Minibinder replacements against an OmpA domain protein

The binder covered a patch of strands, loops and helices on the OmpA domain-containing outer membrane protein of Desulfonema magnum, where hydrophobic side chains and exposed backbone lay among charged residues. The starting design was a 77-residue helical minibinder that touched this patch with its second and third helices. All structures and binding outcomes here came from computational prediction, and none was measured.

Target sequence: MRSVVIWAVPRSFSPAKSIPSEIADDKPRVGALIQFDFDSDAVRSESYPLLREFGAAFQEDLPDAVFVVEGHADSKGTDEYNMDLSRRRARAVKAFLTSVFQIEESRLNVRAYGESRPIASNDTEHGRALNRRVEFVREK

Starting binder sequence: EELEEEAEEMRRLRDKIREIIKEIKESKNSEERRKLYRKLMVEFIKMTQILMASGGSSEAMEILREIIKDLKELLKQ

This is the structural model for those sequences.
Amino acid sequence: MRSVVIWAVPRSFSPAKSIPSEIADDKPRVGALIQFDFDSDAVRSESYPLLREFGAAFQEDLPDAVFVVEGHADSKGTDEYNMDLSRRRARAVKAFLTSVFQIEESRLNVRAYGESRPIASNDTEHGRALNRRVEFVREK
Amino acid sequence: EELEEEAEEMRRLRDKIREIIKEIKESKNSEERRKLYRKLMVEFIKMTQILMASGGSSEAMEILREIIKDLKELLKQ
Repeated sequence: MRSVVIWAVPRSFSPAKSIPSEIADDKPRVGALIQFDFDSDAVRSESYPLLREFGAAFQEDLPDAVFVVEGHADSKGTDEYNMDLSRRRARAVKAFLTSVFQIEESRLNVRAYGESRPIASNDTEHGRALNRRVEFVREK
Repeated sequence: EELEEEAEEMRRLRDKIREIIKEIKESKNSEERRKLYRKLMVEFIKMTQILMASGGSSEAMEILREIIKDLKELLKQ
């Protein structure tokens, strides 16, 4: 028999109220909304114009740069689910850029953070929408 | 009217983003830069949300390209 119990409710409470975390470092970066189908790593066509602008910039104006493509999620779902989804989505963005713009694979490294690196509160839908993002972080 | 309201918000976001980029370039403190990159990310995501909801009017796409040009300069560091 299948169970729908996904995870136990955490019993611990933070001694301080929930706050968004700071970004981990000061490396140059940009974060963007990339739309995917529900529960999917298929990039929606609404995001193609934006990805084309980034691809052109990375190919033409930043030809020596190496970026990390970071996947991020909001706090809905389990940690494991969000980690896997954010990883697959970051890979899909990398695949779009390398295939459409012939950007060398070694110039785009994938990392995923699931829900662990919020930039806004997960307590509101507005904040969760900001957390569901892809970042391009200059590594070199 | 809807297109003008969209364009006005896009121009407001462009101006705000440009000011944040200037502050990043002038910053001498790593902690300040981290906070500024967070602010930049929030405003740029708002811009991309408007573009995707509106279908990307000609003016909105032109503003996006202006900001991407400024972002490229920031990313060249």

Each mutant was built from and compared with the reference, the best design up to that point. Replacements always refer to the binder, and target residues are identified as such.

Mutant 1. The model said G56Y+L75F strengthened the interface. In the binder's loop, G56 had made no steady contact, whereas Y56 lay against target E46 and P49 and hydrogen-bonded to the E46 backbone. On helix 3, F75 kept the leucine's contacts with target P28, R29, L62 and F67 and its backbone hydrogen bond to R138, while also reaching V30. Both rings plausibly covered more surface, though their contributions could not be separated. This mutant became the reference.

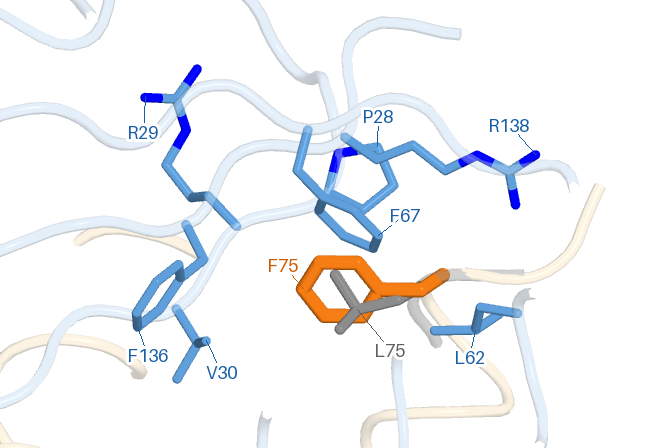
L75F near target P28, V30, L62 and F67, with the old side chain gray, the new one orange and target residues blue. The close-ups each come from a single predicted structure, whose polar contacts are dashed; some don't hold up in repeat predictions, and the text doesn't count them.

Mutant 2. The M41S change seemed to help predicted binding. On helix 2, methionine had stretched across target R29, G31, I119 and E135. Serine gave up that reach and hydrogen-bonded to the backbone of target G31. Binder L40 now met target V30, and binder F44 gained target A32 and L50, suggesting that a small side chain let the helix settle closer against the strand. M41S was carried forward.

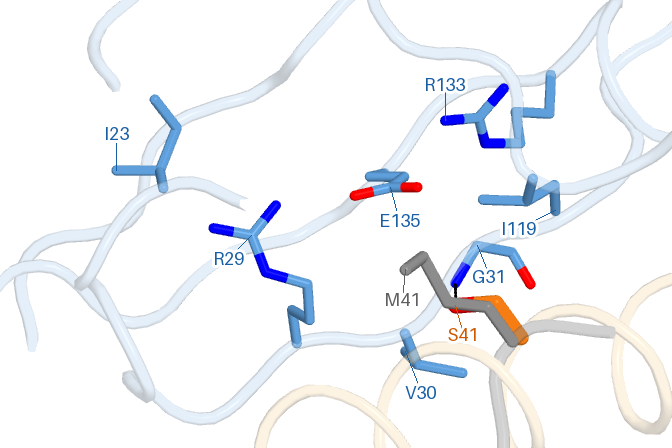
M41S beside target R29, G31, I119 and E135.

Mutant 3. With F44L+M52L, the modelled complex seemed much more loosely bound. F44 had occupied a hydrophobic patch formed by target V30, A32, L50 and F54, of which leucine reached only V30. Further along helix 2, L52 kept target L33 and Q35 and exchanged S47 for E46. The underfilled patch was the likelier cause, although the replacements were tested together.

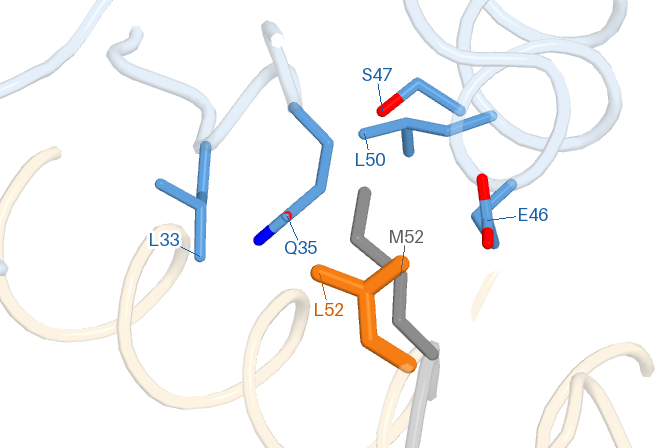
M52L near target L33, Q35, E46 and S47.

Mutant 4. Incorporating S41K was predicted to reduce affinity sharply. Lysine formed a salt bridge with target E135, but it lost serine's hydrogen bond to the target backbone and brought positive charge close to target R29 and R133. The contacts that binder L40 had gained with target V30, and F44 with target A32, also disappeared. Bulk and repulsion apparently outweighed the new salt bridge.

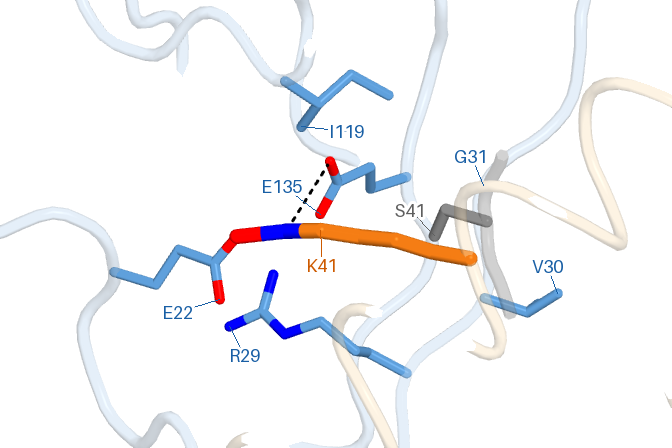
S41K beside target R29, G31 and E135.

Mutant 5. M52I matched the reference in predicted binding and was not kept. Isoleucine retained target L33 and Q35 and traded S47 for E46, just as leucine had in mutant 3. That the same trade cost nothing here pointed further toward F44L as the source of the earlier loss.

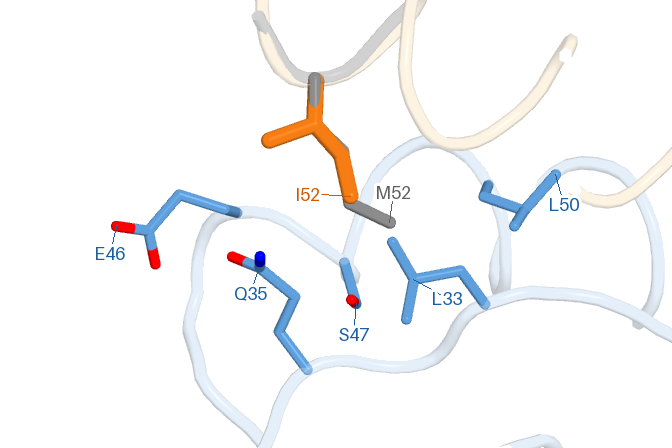
M52I near target L33, Q35, E46 and S47.

Mutant 6. Following R34Y, the binder was expected to bind about as strongly as before. Near the start of helix 2, arginine had touched target A24, D25 and D26 and hydrogen-bonded to the A24 backbone. Tyrosine kept A24 and D25 without that bond, so neither the bond nor the positive charge appeared essential.

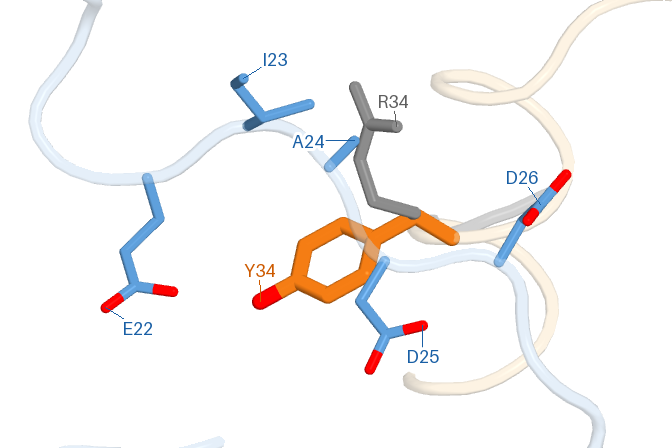
R34Y beside target A24, D25 and D26.

Mutant 7. The model said R18F+R34Q left the interface about as strong as it was. Position 18, on helix 1, made no steady target contact with either side chain. Glutamine reproduced arginine's contacts with target A24, D25 and D26, including the hydrogen bond, as its amide could donate one without a charge. The reference was unchanged.

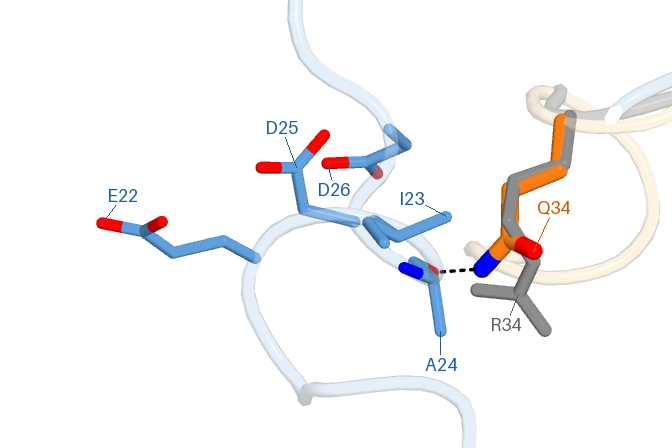
R34Q beside target A24, D25 and D26.

Mutant 8. The R34K+Y37F change seemed to do little to predicted binding. Lysine stayed near target D25 and D26 but lost A24. F37 lay along target K27, P28 and R29 as tyrosine had, and added D26, suggesting that the ring did the work there and the hydroxyl was dispensable.

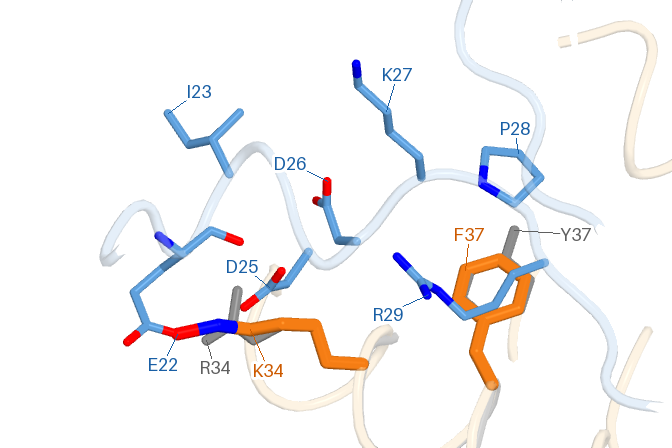
R34K+Y37F along target D25, D26, K27, P28 and R29.

Mutant 9. With F44W+K46S, the predicted complex seemed far more loosely bound. Tryptophan kept target V30, A32 and L50 but lost F54, and binder T48 lost its hydrogen bond to the backbone of target L33. K46 had only grazed target H126 and L130, and serine still grazed L130. A poor fit of the larger ring was therefore the more plausible explanation, though it was not isolated.

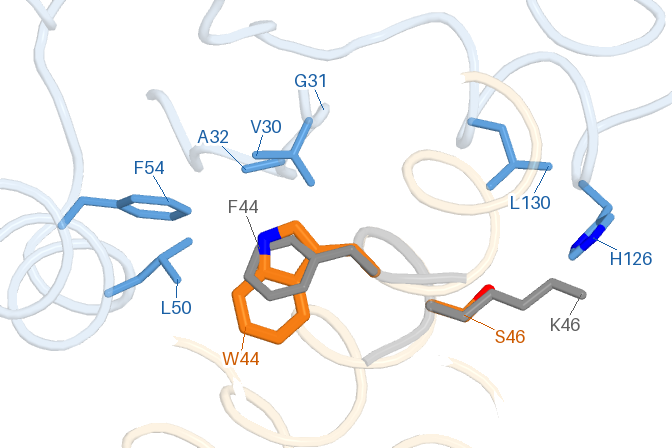
F44W+K46S with target V30, A32, L50, F54, H126 and L130.

Mutant 10. Incorporating R34Q+T48V+I68M was predicted to boost affinity. On helix 2, valine gave up threonine's hydrogen bond to the backbone of target L33 but made nonpolar contact with that residue and kept L50. On helix 3, the longer M68 kept target F54 and added E53. Q34 touched only target D25. Since R34Q had made no evident difference in mutant 7, better hydrophobic packing at 48 or 68 seemed the likelier source of the gain. All three replacements entered the reference.

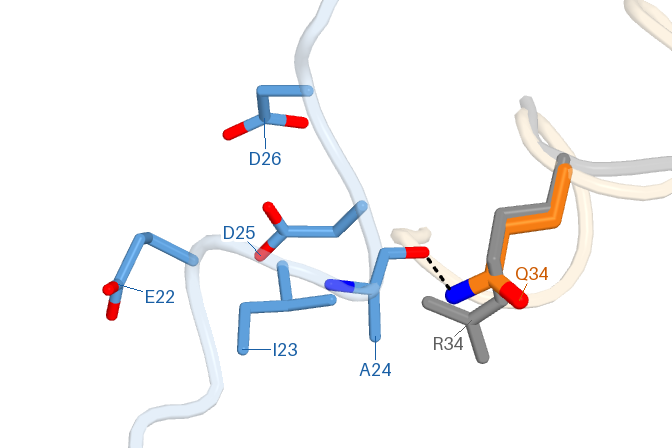
R34Q near target A24, D25 and D26.

Mutant 11. I50V stood level with the reference in the predictions. Neither isoleucine nor valine at this helix 2 position held a steady target contact. Binder M52 lost target S47, with no evident cost.

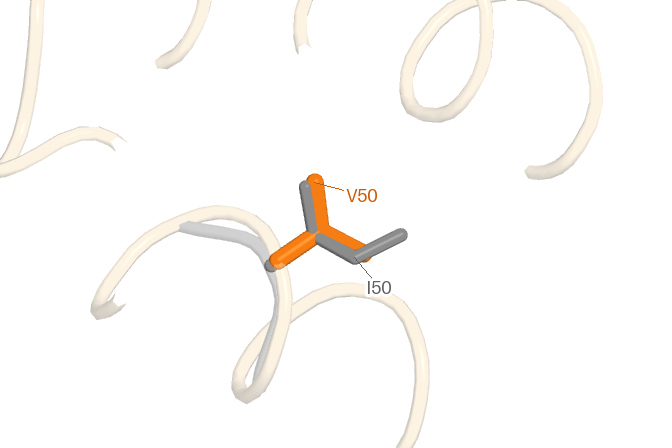
I50V, with no target residue close enough to be drawn.

Mutant 12. Following R33D+Y56K+M68G, the binder was expected to bind much more weakly. R33 had formed a salt bridge with target D26, and aspartate put a like charge there instead. K56 lost tyrosine's hold on target E46 and P49. G68 lost target E53 and F54, while binder L64 and L71 lost target L50 and V30, respectively. Glycine also tends to destabilize helices. Any of the three replacements could have contributed.

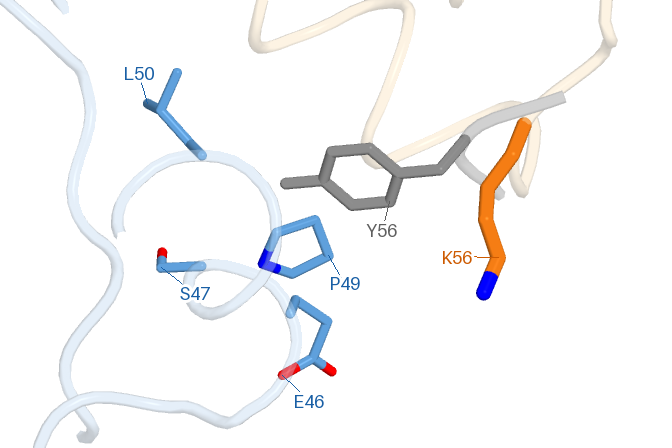
Y56K near target E46 and P49.

Mutant 13. The model said Q34R+L71Q weakened the interface. The restored arginine touched target I23, where glutamine had touched D25. On helix 3, L71 had rested against target V30, which the polar Q71 only brushed. Because position 34 had tolerated several side chains, including arginine, the weakened hydrophobic contact at 71 was the more probable cause.

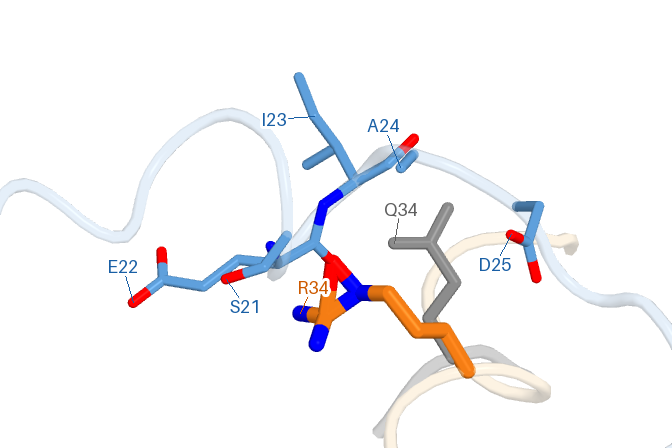
Q34R near target I23, A24 and D25.

Mutant 14. The E6D+I50V+M52I change seemed to leave predicted binding where it was. Positions 6, on helix 1, and 50 had no steady target contact before or after. I52 kept target Q35 and exchanged S47 for L33, apparently an even trade.

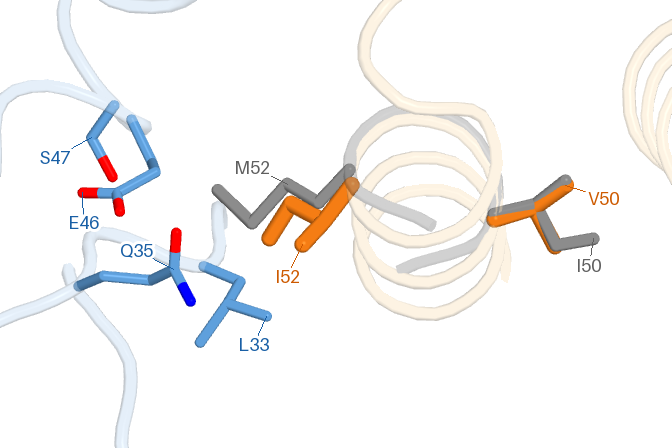
M52I and I50V, with target L33, Q35, E46 and S47.

Mutant 15. With K46I+M52I, the modelled complex seemed about as tightly bound. Position 46 went from skimming target H126 to skimming L130, while I52 kept target Q35 and met E46 in place of S47. Neither hydrophobic replacement appeared to find much new surface to cover.

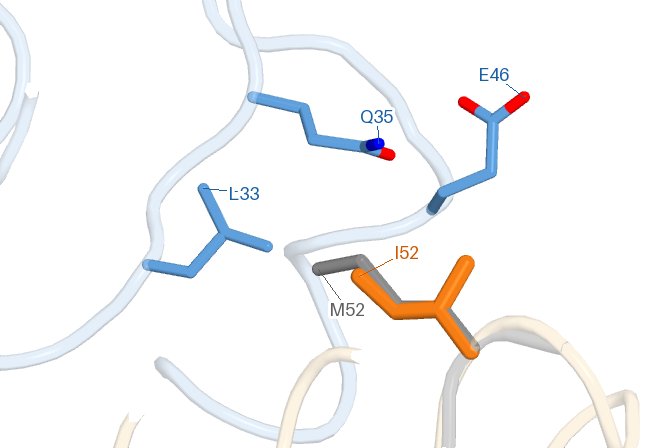
M52I near target L33, Q35 and E46, with the old binder laid onto the new pose.

Mutant 16. Incorporating K46I alone was not predicted to alter affinity appreciably. Isoleucine again made only glancing contact with target L130, in place of lysine's with H126. Position 46 seemed too peripheral for its charge to matter.

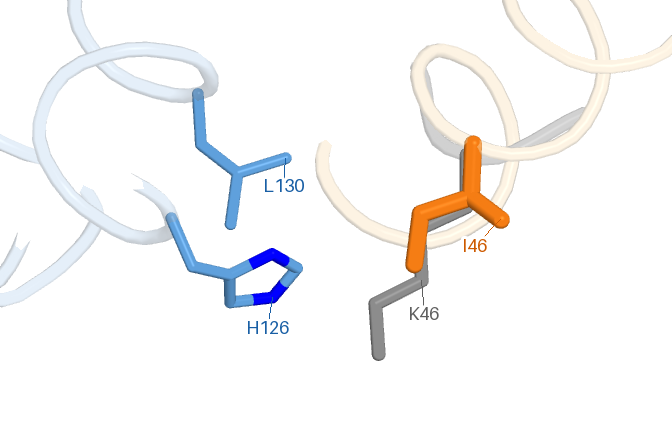
K46I near target H126 and L130.

Mutant 17. K22R was on a par with the reference in predicted binding. It preserved the positive charge at a helix 1 position where neither side chain steadily touched the target.

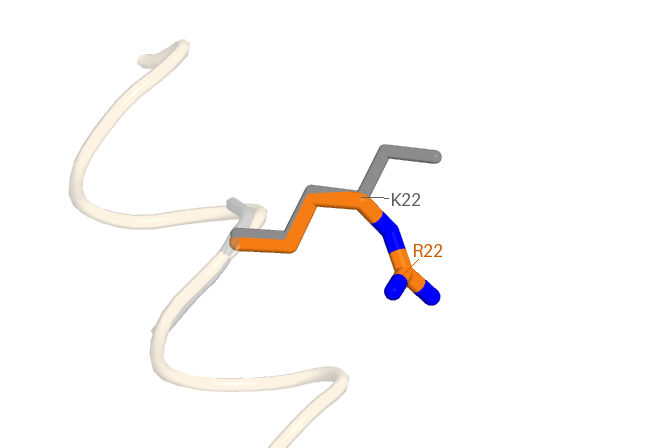
K22R, with no target residue near enough to be drawn.

Mutant 18. Following I50V+M52I, the binder was expected to bind about as strongly as before. As in mutant 14, V50 made no steady contact, and I52 touched target L33 and Q35 where methionine had touched Q35 and S47. The reference again stayed as it was.

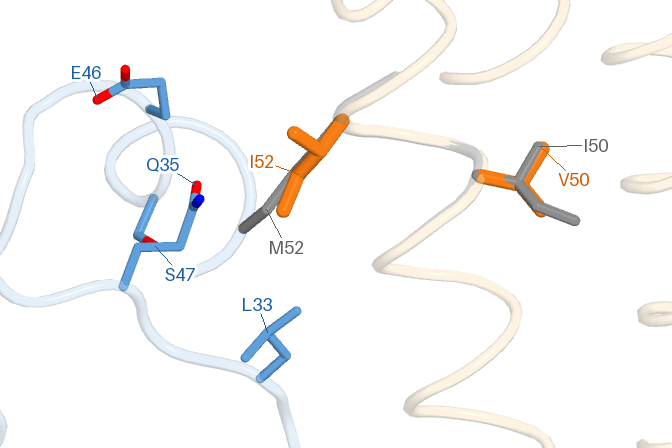
M52I and I50V beside target L33, Q35, E46 and S47.

The best design overall was mutant 10, which carried R34Q+M41S+T48V+G56Y+I68M+L75F. It was predicted to bind far better than the starting design, with a confidently modelled interface.

Final binder sequence: EELEEEAEEMRRLRDKIREIIKEIKESKNSEERQKLYRKLSVEFIKMVQILMASGYSSEAMEILREIMKDLKELFKQ

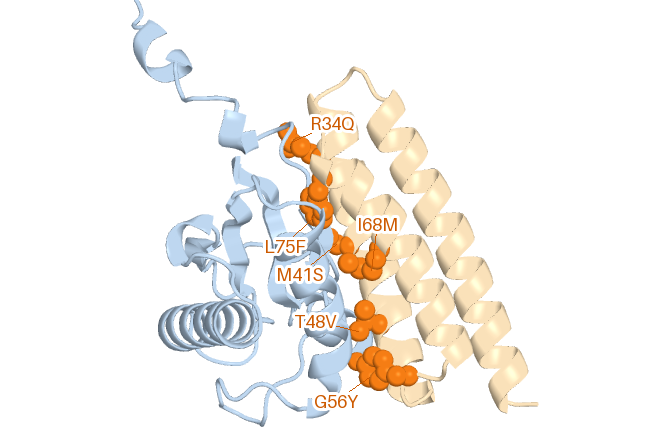
The final complex, with the target pale blue, the binder pale orange and side chains that differ from the start as orange spheres.

The predictions favored a close-fitting hydrophobic core over target V30, A32, L33, L50 and F54. Phenylalanine suited binder position 44, supported by I45, V48, L64, M68 and L71. Position 41 gave the clearest lesson because it was varied alone: a small serine, hydrogen-bonded to the backbone of target G31, outperformed both methionine and lysine.

Around that core, the favored design placed aromatic rings at binder 56, against target E46 and P49, at 75, against target P28, V30, L62 and F67, and at 37, along target K27 to R29. Binder R33, R65 and K72 paired with target D26, E53 and D61, respectively. Binder positions 34, 46, 50 and 52 looked tolerant, and the helix 1 replacements brought no evident gain.

The predictions argued against a long, positive side chain at binder 41. Less firmly, because these replacements came in combinations, they also disfavored a smaller or larger side chain at 44, a polar one at 71, an acid facing target D26, and the loss of packing at 56 and 68.